# Designing a minibinder against an HPt domain-containing protein

The target is an HPt domain-containing protein from unclassified Phycicoccus.

Target sequence: MPTDPDRAAAGGDGAKAPMDAVMAAFRDRARDTNLARVEVIEEALGHLQRGVLREEARLTARRAAHSLVGSAGTFGMREASELGRSLEAILDDATGAVGPQVRAGRGLEVVTRLRVALGGSGGSGGSDGSGAPNRPGGGSDSW

Starting binder: SPSKAELIELLERVFLSQQRVLRRRRERAAARGGDPDSIERIDSGKENLTSLFLELVEEILNED

Modelled complex:
Amino acid sequence: MPTDPDRAAAGGDGAKAPMDAVMAAFRDRARDTNLARVEVIEEALGHLQRGVLREEARLTARRAAHSLVGSAGTFGMREASELGRSLEAILDDATGAVGPQVRAGRGLEVVTRLRVALGGSGGSGGSDGSGAPNRPGGGSDSW
Amino acid sequence: SPSKAELIELLERVFLSQQRVLRRRRERAAARGGDPDSIERIDSGKENLTSLFLELVEEILNED
């Protein structure tokens, strides 16, 4: 009797290991997709900085930023999602207060931070990752 | 090792579980007077999760 499932201190061990692997696959795919989105955004910002960003490319980059915000939010990457919101705003043509070269420069700085937050090859040091909190939203935020 | 069918079943289970979490988060945000941007971000996340699920299923089905 003492060796019963009551010792299920690891109550999800046997059944949850494959689920954890599947969840990791979702996270890894999302990260790779988001890193590809960052490349699209960075290219558009480079063109914006040189004053040659075409409207179609701007809209494509804005859509990439929008998708990144949603994806990062889904996986609890709050900082990445917030940085993506900043890029979305920078690519929006609604602001007129700051010239496009200054906006593009700010955007390229955000891209640098966003790559870190997405945890490119963050295996070095391991624990020095993106700086994102361990706990996904739902706690103290509406997100 | 799990079969292709077993992997797809596990993938679907995780996907549906996460979709339920996002739906409940959306309902709570709306009930607390959630702003349109917060709702749109959740909806974008649900769409992106669906795309990732379909891509992973396709990869499993297309493996030799």

All structures and binding changes described here are computed predictions, not experimental observations.

## Design 1

Label the E40M + E59Q variant as a gain, a loss or neutral for binding, with the starting binder as the baseline.

Prediction: A large loss. In the baseline, binder E40 rests against target H66, and binder E59 forms a salt bridge with target R29. The variant cannot be placed reliably on the target. Losing the charge pair may contribute, but the two swaps are not separated.

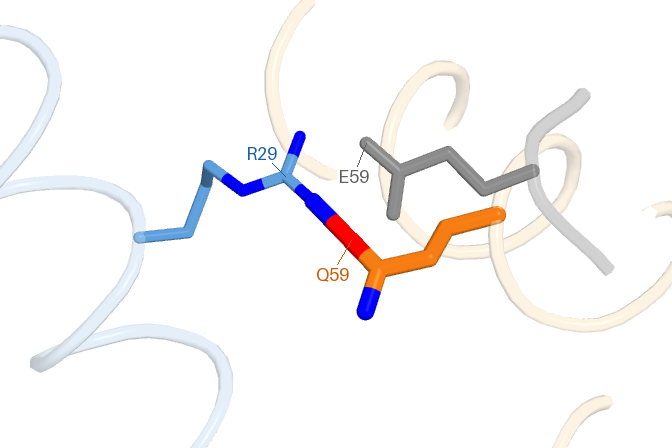
E59Q near target R29, with the old side chain gray, the new one orange and target residues blue. Dashes in these pictures mark polar contacts in a single prediction; some don't hold up in repeat predictions, and the text doesn't count them.

## Design 2

How would binding to the target shift if the binder took on L11M?

Prediction: It would probably strengthen. Like leucine, methionine lies against target V22 and F26, and its flexible chain may fit this nonpolar surface better. Binder N48 also gains contact with target S67, and binder L56 with target R29. L11M enters the baseline.

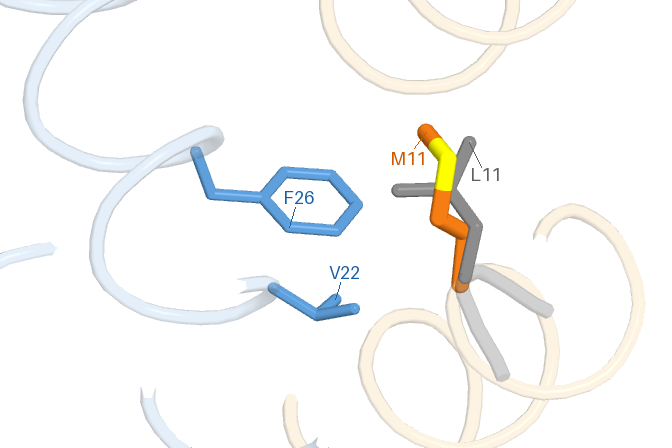
L11M with target V22 and F26.

## Design 3

Is this binder improved by L49I + E55K?

Prediction: It appears not; binding worsens sharply. Binder L49 touches target F26, and binder E55 pairs with target R29, but the variant has no dependable bound structure. Lysine could repel the arginine, and isoleucine could fit the ring poorly; either may be responsible.

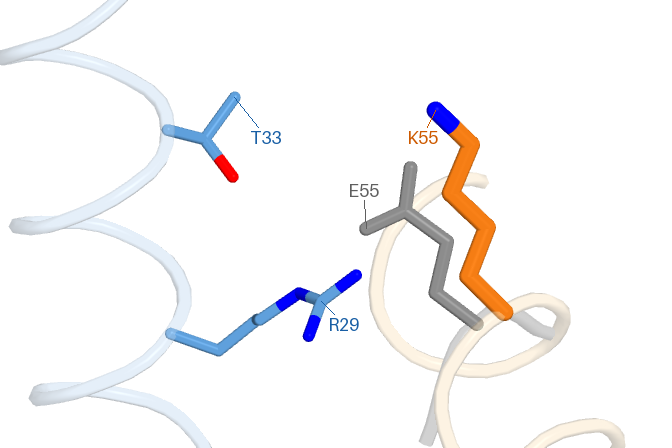
E55K, overlaid on the earlier pose, with target R29 and T33.

## Design 4

Is L52I + E55S a gain, a loss or neutral for binding?

Prediction: A large gain. Binder I52 keeps leucine's contacts with target F26, R29, A30 and F75, while binder S55 replaces the salt bridge to target R29 with a hydrogen bond. Small contact changes follow elsewhere. Isoleucine may suit this largely nonpolar patch better, though neither swap can be credited alone. Both join the baseline.

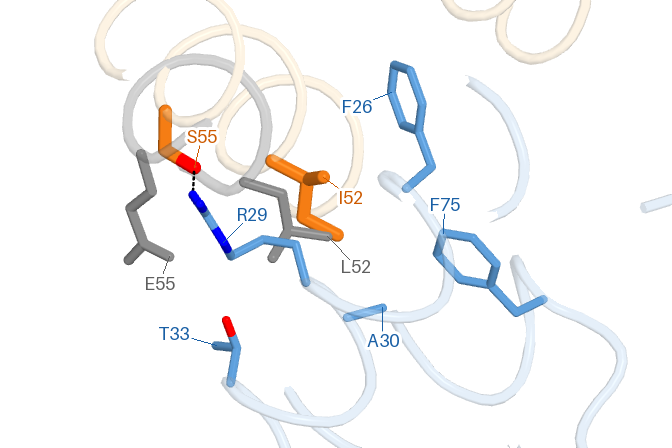
L52I + E55S with target F26, R29, A30, T33 and F75.

## Design 5

How would binding shift with L56D?

Prediction: It would likely weaken greatly. Binder L56 covers target A25, F26 and R29, and with aspartate the model finds no convincing complex. Despite the nearby arginine, a short, charged side chain seems a poor substitute for that nonpolar cover.

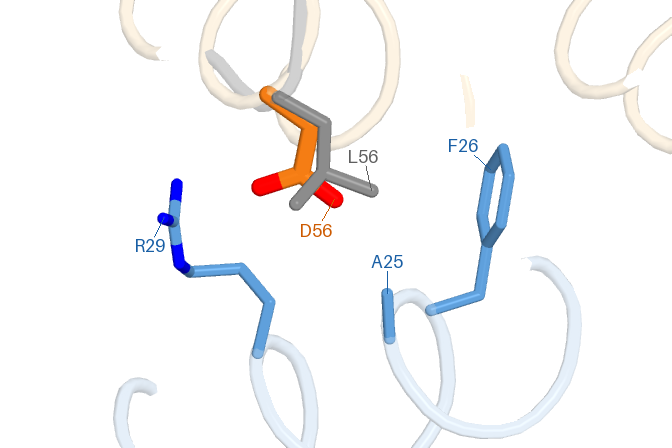
L56D, overlaid on the earlier pose, with target A25, F26 and R29.

## Design 6

Is the baseline improved by Q18F + F53I + L56R?

Prediction: It appears not; binding is far worse. Binder Q18 originally meets target W143, and binder F53 and L56 both meet target F26. The variant's placement is uncertain. Arginine at 56 brings positive charge toward target R29, one plausible cause among these swaps.

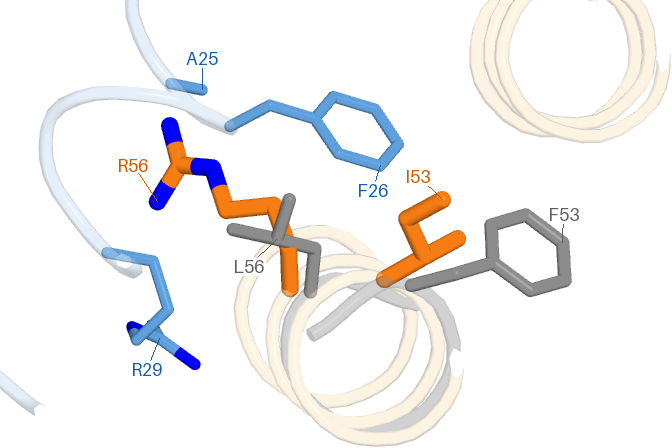
L56R + F53I, overlaid on the earlier pose, with target A25, F26 and R29.

## Design 7

Label F53W + L56V as a gain, a loss or neutral.

Prediction: A large loss. Both binder positions border target F26, and no trustworthy pose emerges when one grows and the other shrinks. The side chains remain hydrophobic, which suggests that shape also matters here.

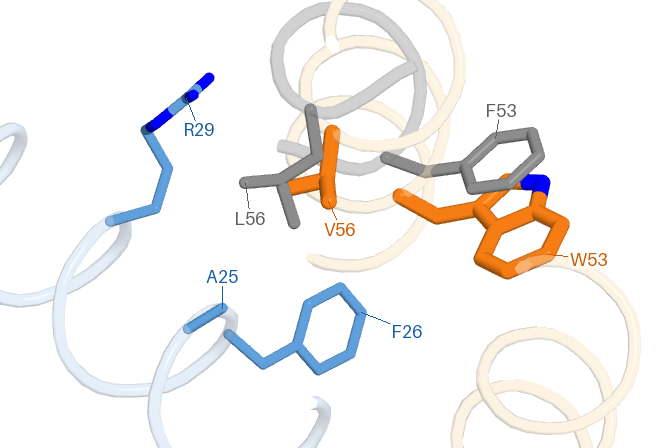
L56V + F53W with target A25, F26 and R29.

## Design 8

What would happen to binding if the binder took on S3T + S44A + K46L?

Prediction: It would likely weaken greatly. Binder position 3 has no lasting target contact either way. Position 44 still grazes target H66 and G70 but no longer S67, and position 46 loses a faint contact with target T74. These small changes do not explain so large a drop.

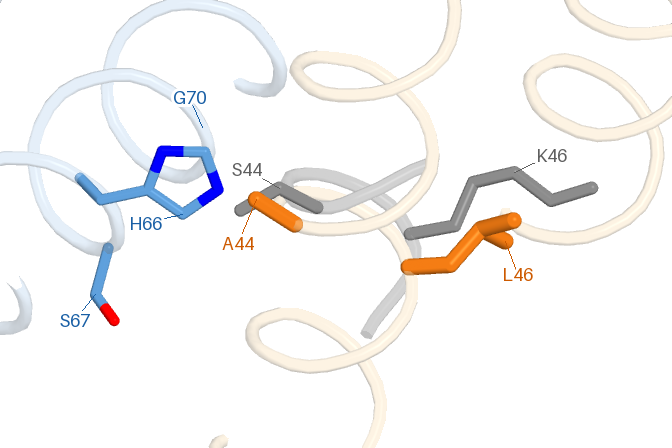
S44A + K46L with target H66, S67 and G70.

## Design 9

Is this binder improved by L22S?

Prediction: It appears not; binding falls steeply. Binder L22, on the first helix, sits against target T74, and the serine variant has no well-defined pose. A small polar residue probably removes nonpolar support for the interface or for the binder's own fold.

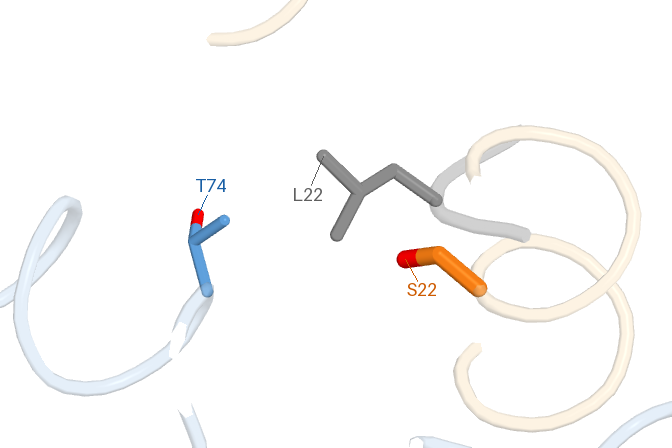
L22S, overlaid on the earlier pose, with target T74.

## Design 10

Does Q18T + V21T + G45H count as a gain, a loss or neutral?

Prediction: A large loss. In the baseline, binder Q18 contacts target W143, binder V21 brushes target S140 and D141, and the backbone of binder G45 hydrogen-bonds to target T74. The variant cannot be positioned with confidence. Histidine may crowd a close approach that glycine permits, though its effect is not isolated.

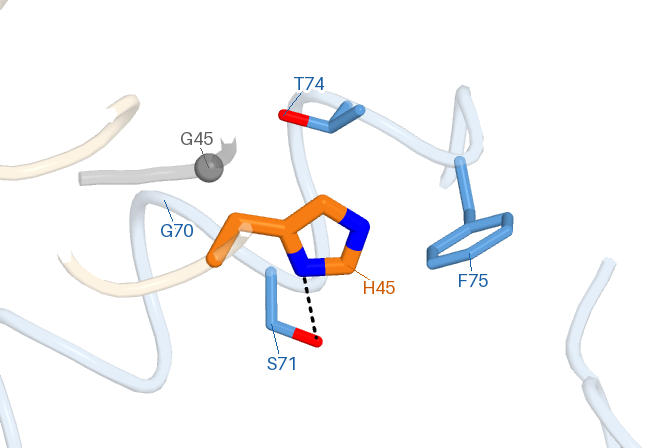
G45H with target G70, S71, T74 and F75.

## Design 11

How would binding respond to R41Q?

Prediction: It would probably not shift. Binder R41 touches target V69 and lies close to the like-charged target R85. Glutamine keeps the first contact and hydrogen-bonds to that arginine, yet the seemingly better pairing brings no clear benefit. The baseline keeps R41.

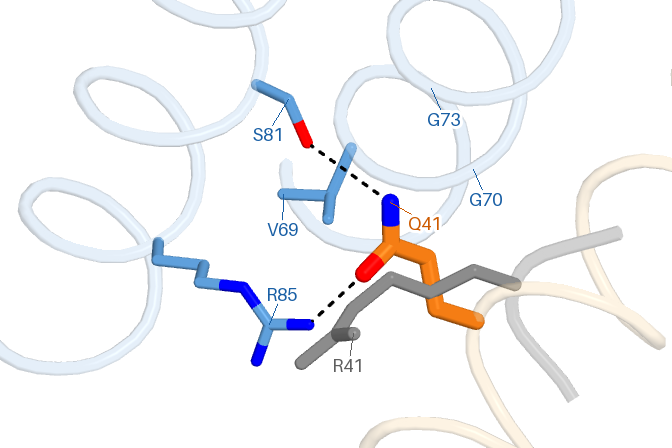
R41Q with target V69, G70, G73, S81 and R85.

## Design 12

Is the baseline improved by L56F?

Prediction: It appears not; binding worsens greatly. Phenylalanine still reaches target A25, F26 and R29, but the binder shifts. Its first helix gains contacts with target M19 and M23 while losing others with target V22 and W143. The ring may be too bulky for the space leucine fills.

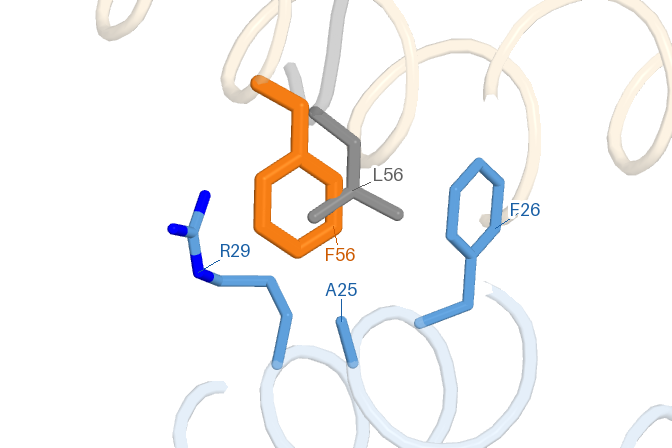
L56F with target A25, F26 and R29.

## Design 13

Label M11F + R41M + L49W as a gain, a loss or neutral.

Prediction: A large loss. Binder M11 and L49 both adjoin target F26, while binder R41 lies by target V69 and R85. No reliable complex is found after the swaps. Two added rings could overcrowd the space around target F26, although R41M may contribute.

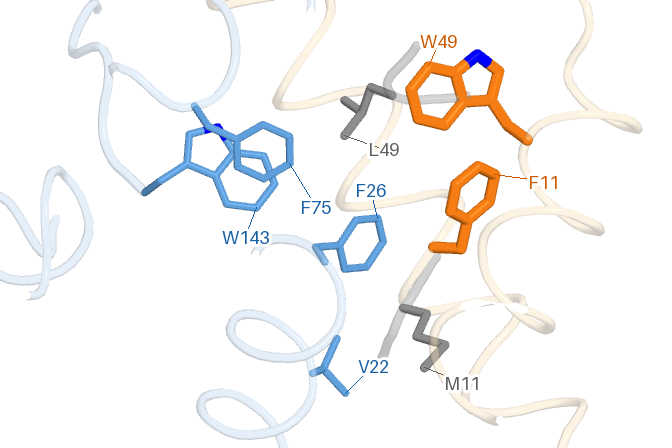
L49W + M11F, overlaid on the earlier pose, with target V22, F26, F75 and W143.

## Design 14

How would binding shift if the binder took on P2Q + E40N + I52R?

Prediction: It would likely become much weaker. Binder P2 skims target P18, binder E40 meets target H66, and binder I52 nestles among target F26, R29, A30 and F75. The variant's pose is unresolved. Forcing a long, positive side chain into that last patch is a likely culprit, but is not tested alone.

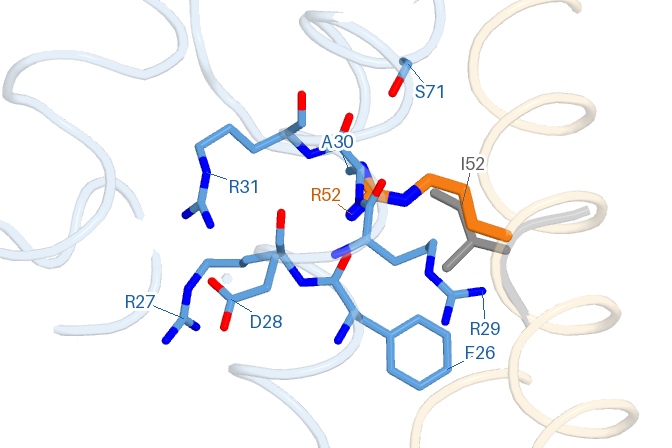
I52R, overlaid on the earlier pose, with target F26, R29, A30 and their neighbors.

## Design 15

Is this binder improved by P2Y + L10M + Q18I?

Prediction: It appears so. Binder Y2 makes fuller contact with target P18, and binder M10 trades target P18 and V22 for M19. Binder I18 keeps target W143 and adds M23, F26 and F75.

Elsewhere, binder R13 reaches target M19, binder F15 reaches target F26, and binder R25 hydrogen-bonds to the backbone of target T74. A few contacts disappear, including binder G45's bond to that threonine. Broader hydrophobic coverage may explain the predicted gain, with no single swap isolated. All three enter the baseline.

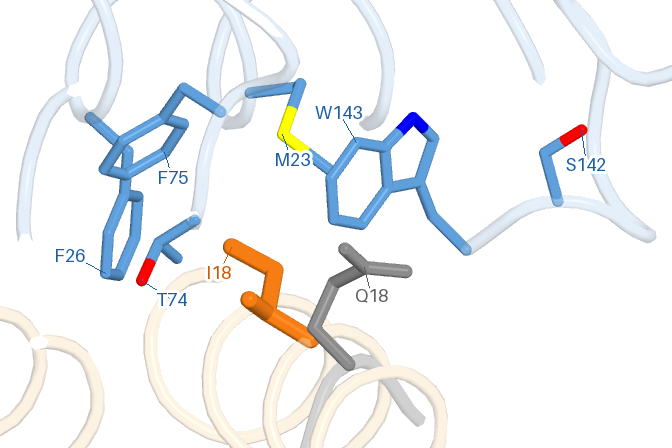
Q18I with target M23, F26, T74, F75, S142 and W143.

## Design 16

Is M11K + D37R + S44A a gain, a loss or neutral?

Prediction: A large loss. Binder M11 lies against target V22 and F26, binder D37 has no persistent target contact, and binder S44 only skirts the target's H66 region. The variant has no credible pose. Lysine's charge on a nonpolar surface could be the cause, but S44A also appeared in the predicted loss of design 8.

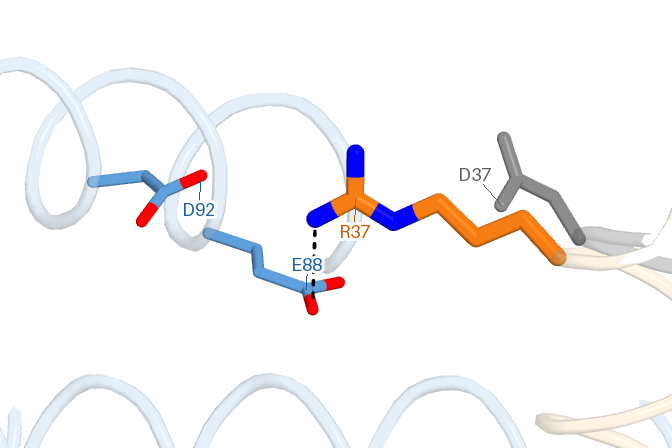
D37R with target E88 and D92.

## Design 17

How would binding change with S17R + F53Y?

Prediction: It would probably stay about the same. Binder R17 leans on target W143, which serine only grazed, and binder Y53 preserves the contact with target F26. Tyrosine's similar ring seems to be tolerated. Neither swap is kept.

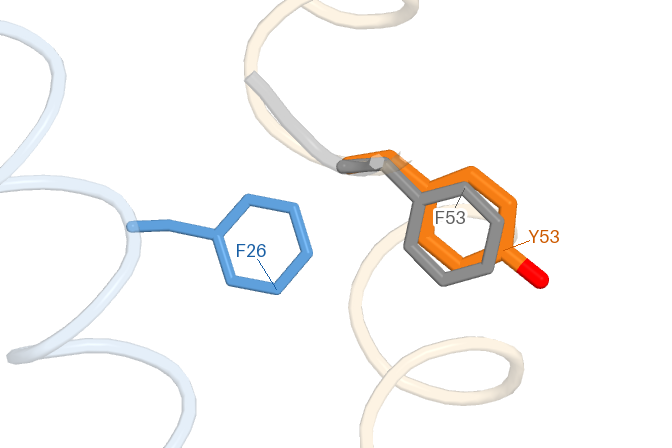
F53Y with target F26.

## Design 18

Is the baseline improved by S17R + E40R + D64P?

Prediction: It appears not; little changes. Binder R17 again meets target W143, and binder R28 gains a salt bridge with target D141. Binder position 40 loses its hydrogen bond to target H66, while position 64 stays clear of the target. These changes may offset one another or simply matter little. The baseline stands.

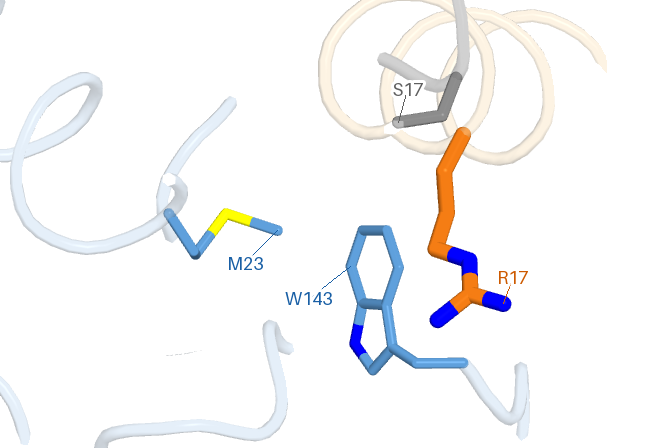
S17R with target M23 and W143.

## Design 19

Label S17R + V21T + R41D as a gain, a loss or neutral.

Prediction: A large loss. Aspartate at binder position 41 might be expected to pair with target R85, but the pose moves and none of the swapped residues holds a target contact. Binder I18, R25 and E40 also lose contacts with target F75, T74 and H66, respectively. S17R was tolerated in designs 17 and 18, so suspicion falls on the other swaps or the combination.

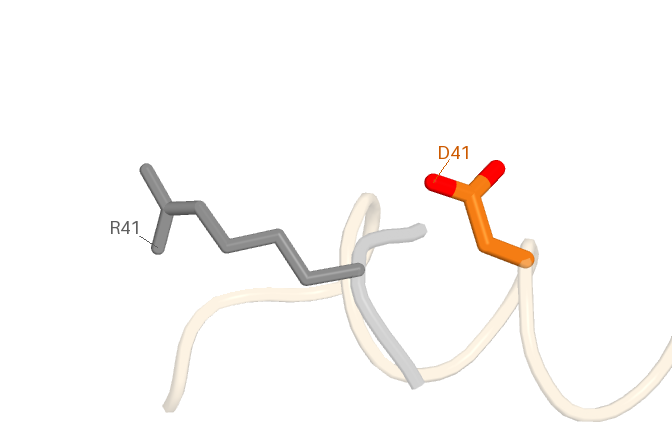
R41D, with the old binder overlaid on the new pose and no target residue near enough to draw.

## What this target wants

The best binder is design 15, which carries P2Y + L10M + L11M + Q18I + L52I + E55S. It is predicted to bind far better than the starting binder, with a confidently modelled interface.

Final binder: SYSKAELIEMMERVFLSIQRVLRRRRERAAARGGDPDSIERIDSGKENLTSIFLSLVEEILNED

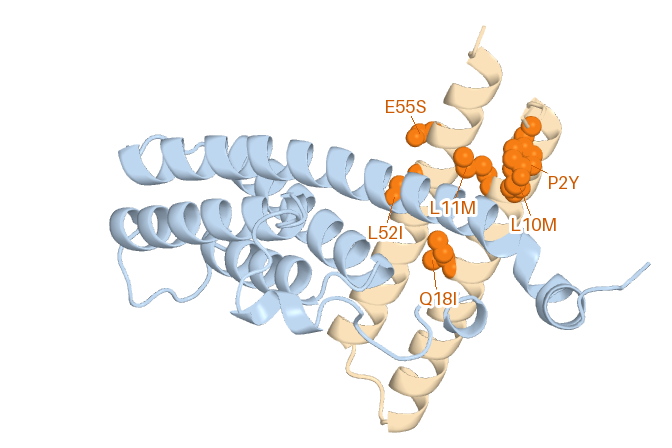
The final complex, with the target pale blue, the binder pale orange and the side chains changed from the start as orange spheres.

The predictions favor close-fitting hydrophobic side chains around target F26 and its neighbors V22, M23 and F75. The binder supplies M11, V14, F15 and I18 from its first helix, and L49, I52, F53 and L56 from its second. The clearest single-swap evidence supports methionine at 11, leucine at 56 and leucine at 22, beside target T74. Isoleucine at 18 and 52 is favored in combination with other swaps, as are binder Y2 and M10 near target P18 and M19. Position 53 appears to accept phenylalanine or tyrosine.

Around this core, the modelled binder meets target R29 with a hydrogen bond from S55 and a salt bridge from E59. Binder N48 hydrogen-bonds to target R37 and the backbone of S67, and binder R25 to the backbone of target G73 and T74. Binder positions 17, 40 and 41 tolerate some changes without a predicted benefit.

The predictions argue against aspartate or phenylalanine at binder position 56 and serine at 22. Less directly, they discourage charges in the hydrophobic core, larger rings crowding target F26, positive residues facing target R29 and a bulky replacement for binder G45.